# Designing an antibody Fv against a Lactiplantibacillus cation transporter dimerization domain-containing protein

Target: MQLINYSDPKVEKNYINTIQQIDGVNQVNAIDVQYSGSLVALSLVIAVSPRMTVAASFQLSERIEQVMRNQYGIIDTKVMFMPQT

Starting Fv, with heavy (H:) and light (L:) chains each numbered sequentially: VH: QVQLVQSGAEVKKPGASVKVSCRASGYTFTDHLISWVRQAPGQGLEWMGWIEPDSGKSDYSQKLQGRVTMTTDTSTNTVYMELRTLQSDDTAVYYCAREVGVTGGFDDDYTIDVWGQGTTVTVSS VL: DVVMTQSPLSLPVTLGQPASISCRSSQSLLSNGGYYALNWFQQGPGQSPRRLIYKVSKRDSGVPDRFSGSGSGTDFTLKISRVEAEDVGVYYCMQMVSSPTTFGGGTKVEIK

Backbone model:
């Protein structure tokens, strides 16, 4: 199966809106959506408080993964964090 | 019970350095930032900076940048604040303080919930 | 930096009477979470500060209900409905919404 890097702007907006409503997420600075058949892989760059600890940021990444799995069936979500400036 | 216990009072001459310790207990040390706040005699509270115990990442007040270093020892749950090139106007009580998220979950904003007992540092010639 | 301006600087109060302390910030204290993140601390003579109120109006554990906080935007108030002898000390507002963390100049509450 060929991986297609191809996004529908409405689909991306829905993902961004969902993620930005999660407590601790200040902003989605980047989103990359990749398709492999019916499977979706997300890569995210998320702005968080500069006061958020490494432990809390790890727990937040797990929460984001859980939300995207539950609402969209997405099982492959990768999250990078950066401090809100 | 959450507790921050600081090292004892210090008397220093101008130009010297001081290193104050702050030992945390009653919570998971790496879950919370520690801020340092000082109070000159008869004056208000001045924020100095914070440190993340796990990573060692710090943010210092602009006024003290270059003179202050904060470190941690996670094996003893202790934070250290070192202030170098002391001047007489560095005479103050130095407090460590625990930061906590305002909602108790993943937070956009933080507050201070527990303070150490304070460490008096006197700088005199 | 966010400047926090308290008034009055000194507040002599008769026991049993109300007290009111103002804190004004130079910019909004609205957080990304959609709430105002203004804090109040009490410092008794010779003591460390103690948190009284966070999130404008939330009392910390063990804080009597005679203490209440209110406000929004840049204008905040701490009220003591009935001052008691144990309330003597200096009260500070604080914000951590913008770096650096800043405190008000303090309000000294005394019994007259």
């Amino acid at each position: 199966m060929q991986l297609i890097n191809y996004s529908d702007p409405k689909v991306e907006k829905n993902y961004i809106n969902t993620i930005q409503q999660i407590d601790g997420v200040n902003q989605v600075n980047a989103i990359d959506v990749q398709y492999s058949g019916s499977l979706v892989a997300l890569s995210l760059v998320i702005a968080v408080s500069p006061r958020m600890t490494v432990a809390a940021s790890f727990q937040l990444s797990e929460r984001i993964e859980q939300v995207m799995r539950n609402q969209y069936g997405i099982i492959d979500t990768k999250v990078m964090f950066m401090p809100q400036t | 019970q959450v507790q921050l216990v600081q090292s004892g009072a210090e008397v220093k001459k101008p130009g010297a350095s001081v290193k104050v310790s702050c030992r945390a207990s009653g919570y998971t040390f790496t879950d919370h930032l520690i801020s340092w706040v000082r109070q000159a005699p008869g004056q208000g509270l001045e924020w100095m900076g914070w440190i993340e115990p796990d990573s060692g990442k710090s943010d210092y007040s602009q006024k003290l940048q270059g003179r202050v270093t904060m470190t941690t020892d996670t094996s003893t749950n202790t934070v250290y604040m070192e202030l170098r090139t002391l001047q007489s106007d560095d005479t103050a009580v130095y407090y460590c303080a625990r930061e906590v998220g305002v909602t108790g979950g993943f937070d956009d904003d933080y507050t201070i919930d527990v303070w150490g007992q304070g460490t008096t540092v006197t700088v005199s010639s | 930096d966010v400047v926090m301006t308290q008034s009055p600087l000194s507040l002599p109060v008769t026991l049993g009477q109300p007290a009111s302390i103002s804190c004004r910030s130079s910019q909004s204290l609205l957080s990304n979470g959609g709430y105002y993140a203004l804090n109040w601390f009490q410092q008794g003579p010779g003591q460390s500060p103690r948190r009284l109120i966070y999130k404008v109006s939330k009392r910390d554990s063990g804080v009597p209900d005679r203490f209440s906080g209110s406000g929004s935007g840049t204008d905040f108030t701490l009220k003591i409905s009935r001052v008691e002898a144990e309330d003597v000390g200096v009260y500070y507002c604080m914000q951590m919404v913008s770096s650096p963390t800043t405190f008000g100049g303090g309000t000294k509450v005394e019994i007259k």

All structures and binding effects here are model predictions, untested by experiment.

## Variant 1

What do H:Leu33→Arg and H:Asp54→Gln do to the starting design, our first template?

Result: The predicted effect is strongly negative, and the model cannot place the antibody reliably. H:Leu33 rests against target Arg51, while H:Asp54 only grazes target Val54. A new positive charge beside Arg51 may be repelled, though either substitution could be responsible.

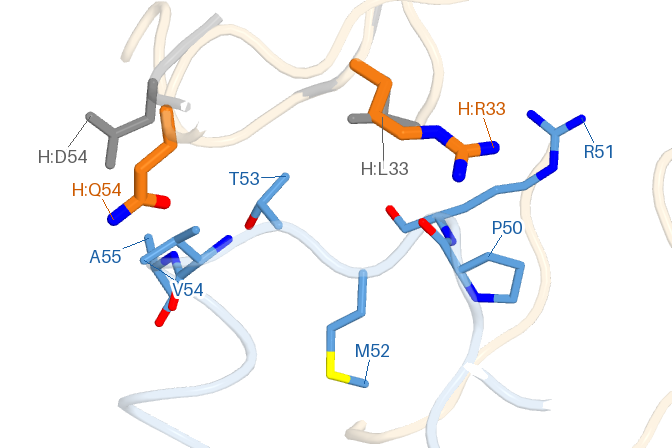
H:Leu33→Arg and H:Asp54→Gln overlaid on the template's pose near target Arg51 and Val54, with old side chains gray, new ones orange and target residues blue. Here and below, any dashes link polar atoms that lie close in one sampled model; some don't hold up in repeat predictions, and the text doesn't count them.

## Variant 2

How do H:Glu52→Tyr and H:Asp108→Tyr fare?

Result: The pair is predicted to be very damaging, leaving the pose uncertain. In the template, H:Glu52 lies against target Thr53 and Val54 and hydrogen-bonds to the Val54 backbone, a bond tyrosine probably cannot reproduce. H:Asp108 merely brushes target Gly24, Val25, Asn26 and Ser49.

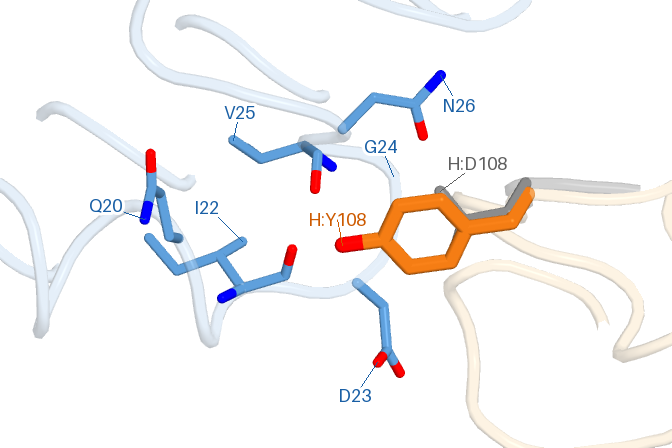
H:Asp108→Tyr overlaid on the template's pose near target Asp23 to Asn26.

## Variant 3

What if H:Glu52→Val accompanies H:Asp108→Tyr?

Result: This variant is less likely to bind than the template, by the model, and its pose is unsettled. The setback is smaller than with H:Tyr52, perhaps because valine is less bulky, but its side chain cannot hydrogen-bond to target Val54.

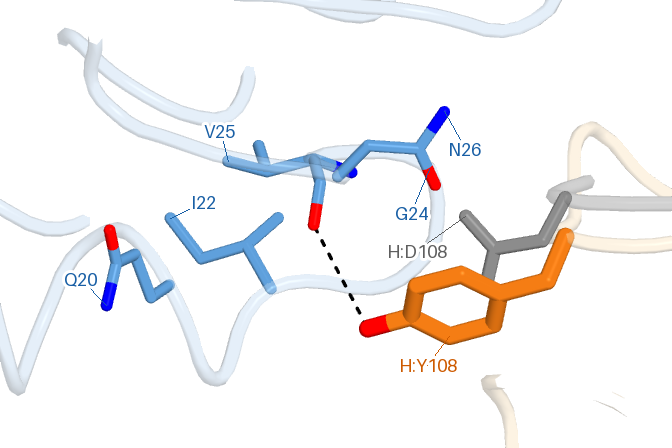
H:Asp108→Tyr with target Gly24, Val25 and Asn26.

## Variant 4

What follows from H:Ser35→Trp and H:Glu99→Tyr?

Result: The modelled interface deteriorates sharply, with no dependable pose. H:Glu99 forms a salt bridge with target Arg51, which H:Ser35 just reaches. The rings remove that charge pairing and may crowd the arginine.

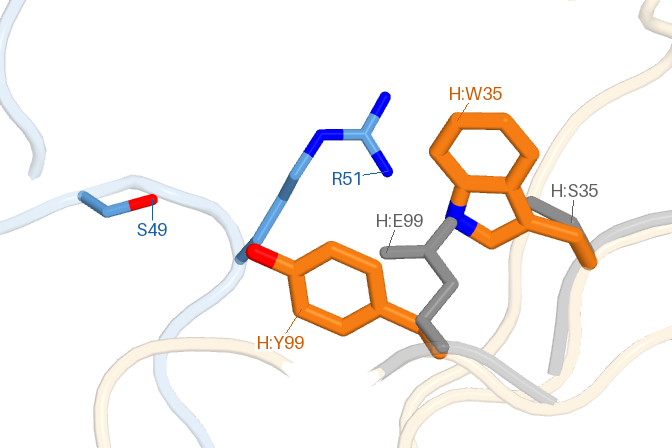
H:Ser35→Trp and H:Glu99→Tyr overlaid on the template's pose near target Ser49 and Arg51.

## Variant 5

How does CDR-H3 respond to H:Asp107→Leu and H:Tyr110→Leu?

Result: The change is predicted to be very harmful, and placement becomes unreliable. H:Tyr110 presses against target Ser49 and Arg51, whereas H:Asp107 only skims the target. Losing the ring's broad face is a plausible cause.

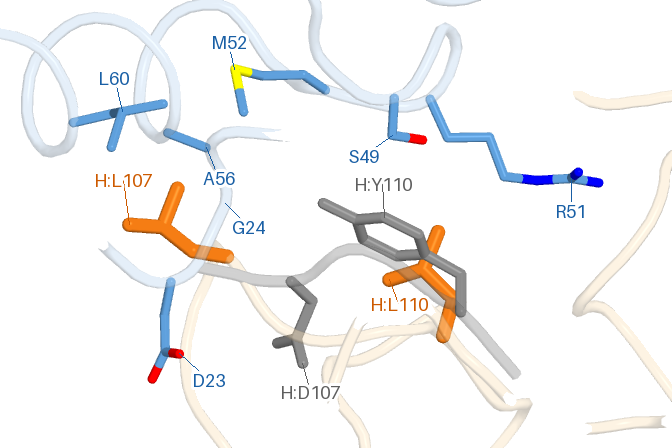
H:Asp107→Leu and H:Tyr110→Leu with target Asp23, Ser49, Arg51 and Met52.

## Variant 6

What happens with H:Glu52→Met and L:Met96→Leu?

Result: By the model, binding is far less likely, and no clear pose emerges. Methionine approximates glutamate's length but lacks the carboxylate that presumably holds the target Val54 backbone. Branched leucine may also fit target Arg51 less well than flexible L:Met96.

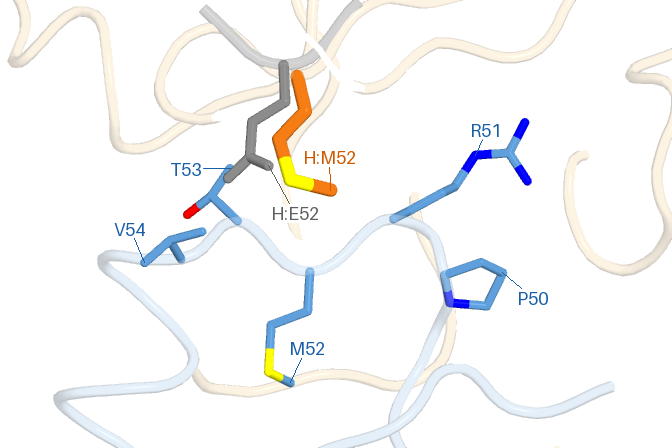
H:Glu52→Met with target Pro50 to Val54.

## Variant 7

What is the effect of H:Leu33→Ser and H:Asp108→Leu?

Result: It is predicted to be severely damaging, with the pose in doubt. Serine, like arginine earlier, gives up leucine's nonpolar shape against target Arg51. H:Leu108 also puts a greasy group by a largely polar patch, so the cause remains ambiguous.

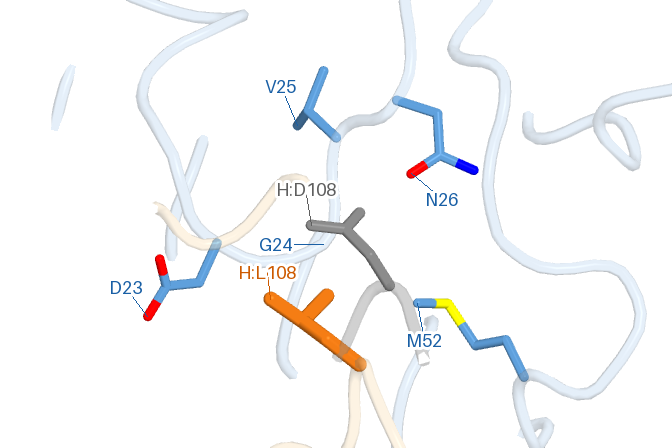
H:Asp108→Leu with target Asp23 to Asn26 and Met52.

## Variant 8

What comes of H:Asp31→Phe and H:Gly105→Leu?

Result: The modelled interface improves, and this becomes the template. H:Asp31 made only glancing contact and H:Gly105 nothing steady. Now H:Phe31 lies against target Ala55 and Gln59, and H:Leu105 against Ala56 and Gln59. Small alanines probably leave room on this helix for large hydrophobic partners. Nearby, target Thr53 gains a hydrogen bond from the H:Thr30 backbone and contact with H:Leu33, while H:Tyr110 reaches target Met52.

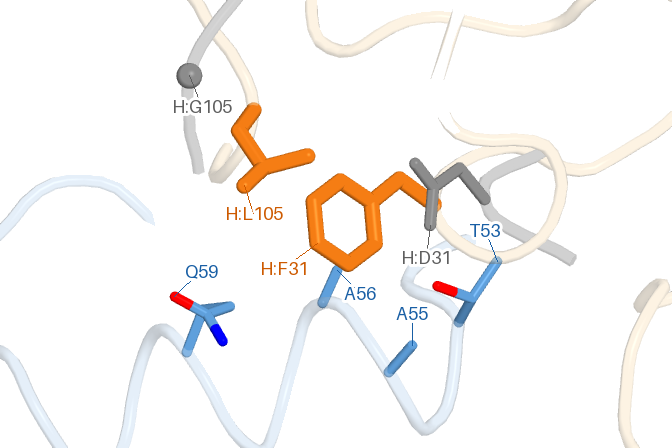
H:Asp31→Phe and H:Gly105→Leu with target Thr53, Ala55, Ala56 and Gln59.

## Variant 9

How do H:Pro53→Gly, H:Asp108→Lys and L:Asn32→Ala compare with the template?

Result: The set is predicted to be tolerated, without clear gain, and is not kept. H:Lys108 settles against target Asn26, while L:Ala32 loses asparagine's faint contact with target Asn26 and Gln84. Neither H:Pro53 nor its replacement engages the target steadily. These positions appear to bear little load here.

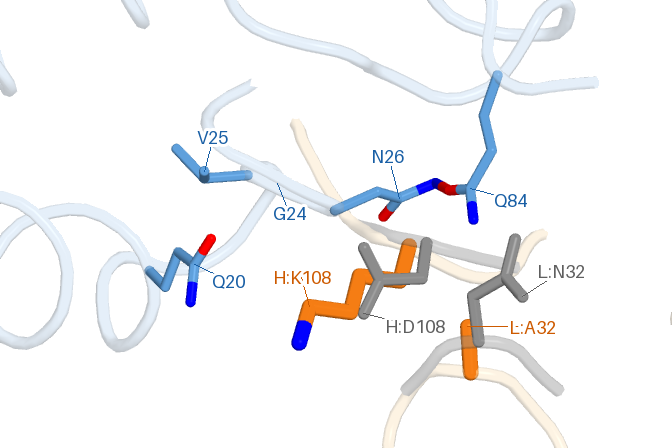
H:Asp108→Lys and L:Asn32→Ala with target Gly24, Asn26 and Gln84.

## Variant 10

What about H:Phe106→Arg, H:Asp108→Tyr and H:Tyr110→Val?

Result: The predicted effect is heavily negative, and the model finds no trustworthy pose. H:Phe106 covers target Met52, Gln59 and Leu60, and H:Tyr110 covers target Ser49, Arg51 and Met52. A charged chain and a short valine probably cannot replace those rings.

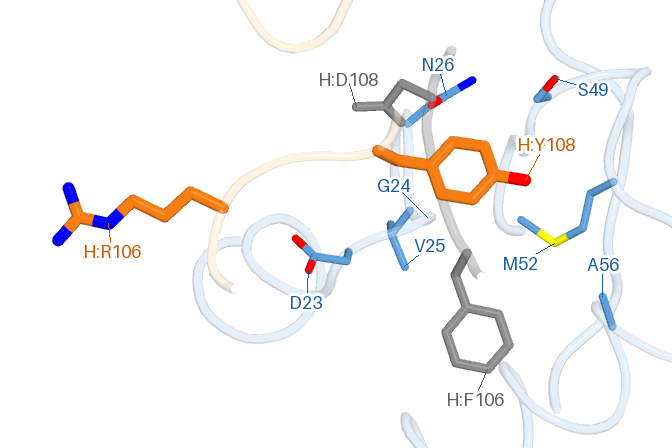
H:Phe106→Arg and H:Asp108→Tyr overlaid on the template's pose near target Gly24, Met52 and Ala56.

## Variant 11

What do H:Lys57→Arg, H:Phe106→Tyr and L:Ser98→Gly produce?

Result: The combination is predicted to be advantageous and becomes the template. Where H:Lys57 had no lasting contact, arginine hydrogen-bonds to the target backbone at Pro50 and Met52, as suits its multi-donor guanidinium group. H:Tyr106 keeps phenylalanine's contacts and adds target Arg63. L:Gly98, like the serine, has no steady partner. The gain comes despite H:Phe31 losing target Gln59 and H:Asp108 approaching the like-charged target Asp23.

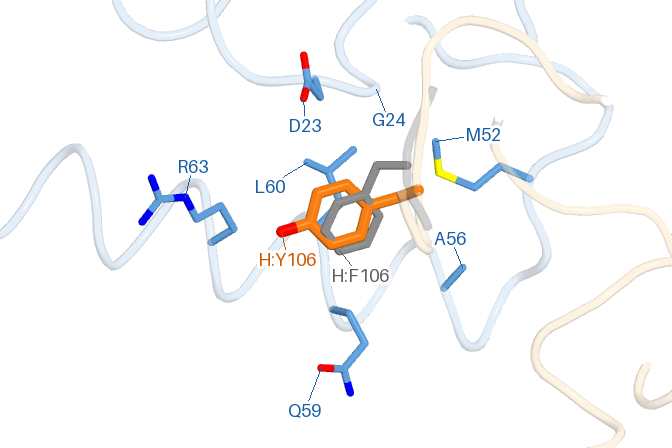
H:Phe106→Tyr with target Met52, Gln59, Leu60 and Arg63.

## Variant 12

How does the design take H:Leu33→Ile, H:Tyr106→Pro and H:Asp108→Lys?

Result: The modelled interface deteriorates badly, and the pose is unresolved. Proline removes the ring lying along the target helix and may distort CDR-H3. Isoleucine reshapes the contact with target Arg51 and Thr53. Any relief of repulsion between H:Asp108 and target Asp23 fails to compensate.

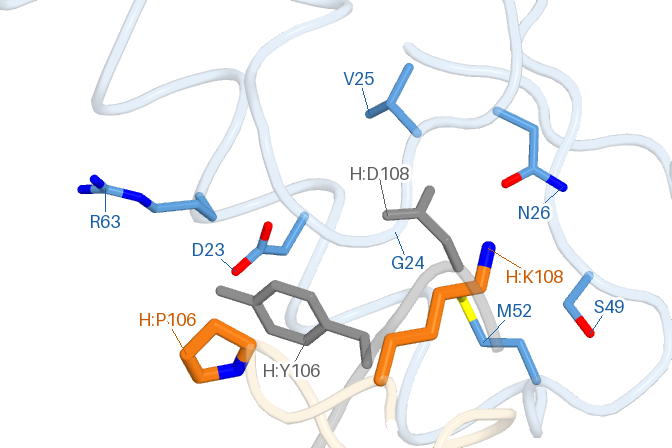
H:Tyr106→Pro and H:Asp108→Lys overlaid on the template's pose near target Asp23, Met52 and Arg63.

## Variant 13

What happens with H:Arg57→Ala, H:Tyr106→Trp and H:Tyr110→His?

Result: Together they are predicted to be highly harmful, with no reliable placement. Alanine cannot make arginine's bonds to target Pro50 and Met52. Both rings stay aromatic but change size and shape, which may spoil their fit around Met52.

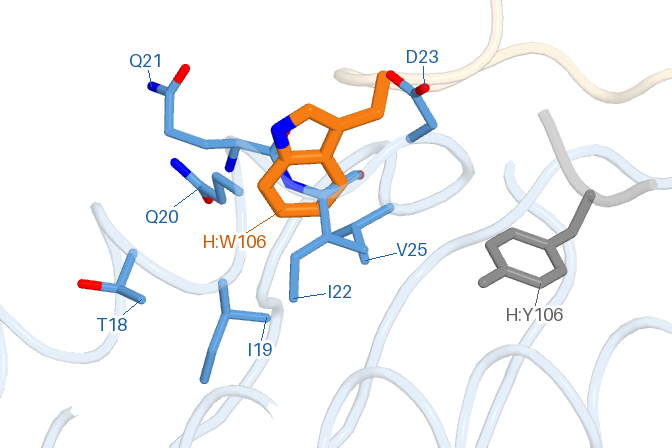
H:Tyr106→Trp overlaid on the template's pose, with target Thr18 to Asp23 and Val25.

## Variant 14

What do L:Gly33→Lys and L:Pro100→Thr do?

Result: The design is more likely to bind, by the model, and becomes the template. Neither original residue held a steady contact. L:Lys33 lies against target Gln21 and hydrogen-bonds to the target backbone at Gln20, Ile22 and Val25, plausibly because carbonyls at a helix end welcome a positive charge. The L:Thr100 backbone bonds to target Arg51. H:Thr103 also gains a hydrogen bond to target Asp23, and H:Asp108 to the Gly24 backbone, while L:Asn32 leaves target Asn26.

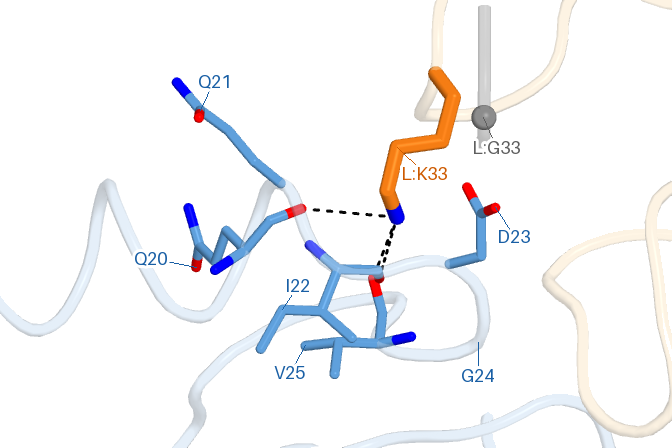
L:Gly33→Lys with target Gln20 to Val25.

## Variant 15

What is the outcome of H:Asp108→Lys with L:Met96→Arg?

Result: The predicted effect is strongly negative, leaving no convincing pose. L:Met96 both touches target Arg51 and bonds to it through the backbone, so arginine there probably brings repulsion. H:Lys108, tolerated earlier, now also replaces an aspartate bonded to target Gly24.

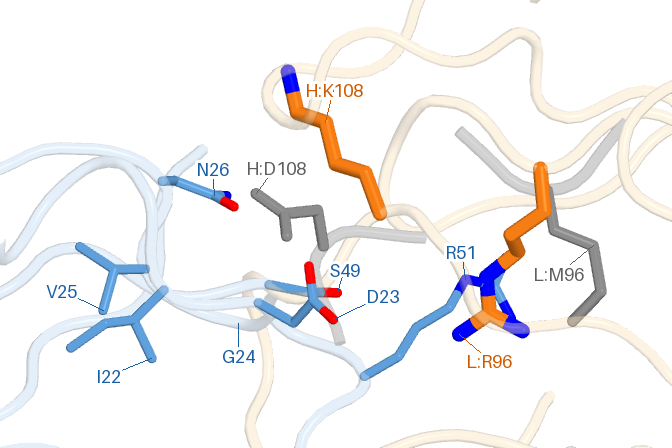
H:Asp108→Lys and L:Met96→Arg overlaid on the template's pose near target Asp23, Gly24 and Arg51.

## The best design and what the target wants

Variant 14 is the best overall, with a confidently modelled interface and a large predicted improvement over the start. It carries H:Asp31→Phe, H:Lys57→Arg, H:Gly105→Leu, H:Phe106→Tyr, L:Gly33→Lys, L:Ser98→Gly and L:Pro100→Thr.

Final sequence: VH: QVQLVQSGAEVKKPGASVKVSCRASGYTFTFHLISWVRQAPGQGLEWMGWIEPDSGRSDYSQKLQGRVTMTTDTSTNTVYMELRTLQSDDTAVYYCAREVGVTGLYDDDYTIDVWGQGTTVTVSS VL: DVVMTQSPLSLPVTLGQPASISCRSSQSLLSNKGYYALNWFQQGPGQSPRRLIYKVSKRDSGVPDRFSGSGSGTDFTLKISRVEAEDVGVYYCMQMVGSTTTFGGGTKVEIK

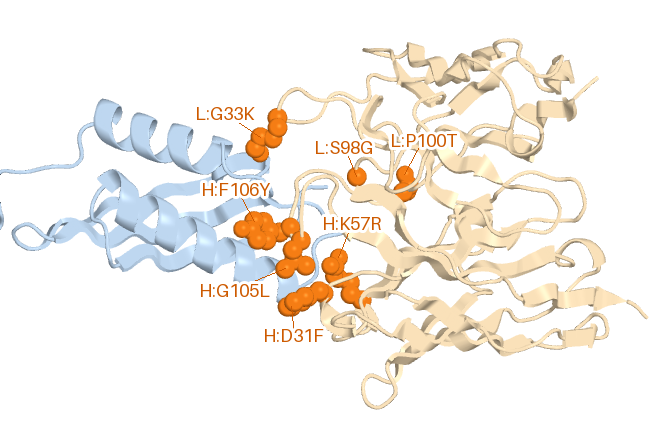
The final complex, with the target pale blue, the binder pale orange and side chains that differ from the start as orange spheres.

Substitutions always came in groups, so individual roles are inferred. The predictions favor enclosing target Arg51 with an acid at H:Glu99, packing from H:Leu33, H:Tyr110 and L:Met96, and hydrogen bonds from CDR-L3. Along the target helix from Ala55 to Arg63, they favor hydrophobic and aromatic side chains: H:Phe31, H:Leu105 and H:Tyr106. Exposed target backbone suits polar partners, with H:Glu52 at Val54, H:Arg57 at Pro50 and Met52, and L:Lys33 around Gln20 to Val25.

The predictions argue against positive charge or added bulk right beside Arg51, against replacing H:Leu33, H:Glu52, H:Glu99 or H:Tyr110, and against straying from phenylalanine or tyrosine at H:106. H:Asp107 and H:Asp108 remain close to the like-charged target Asp23, but no variant replacing either improves the prediction.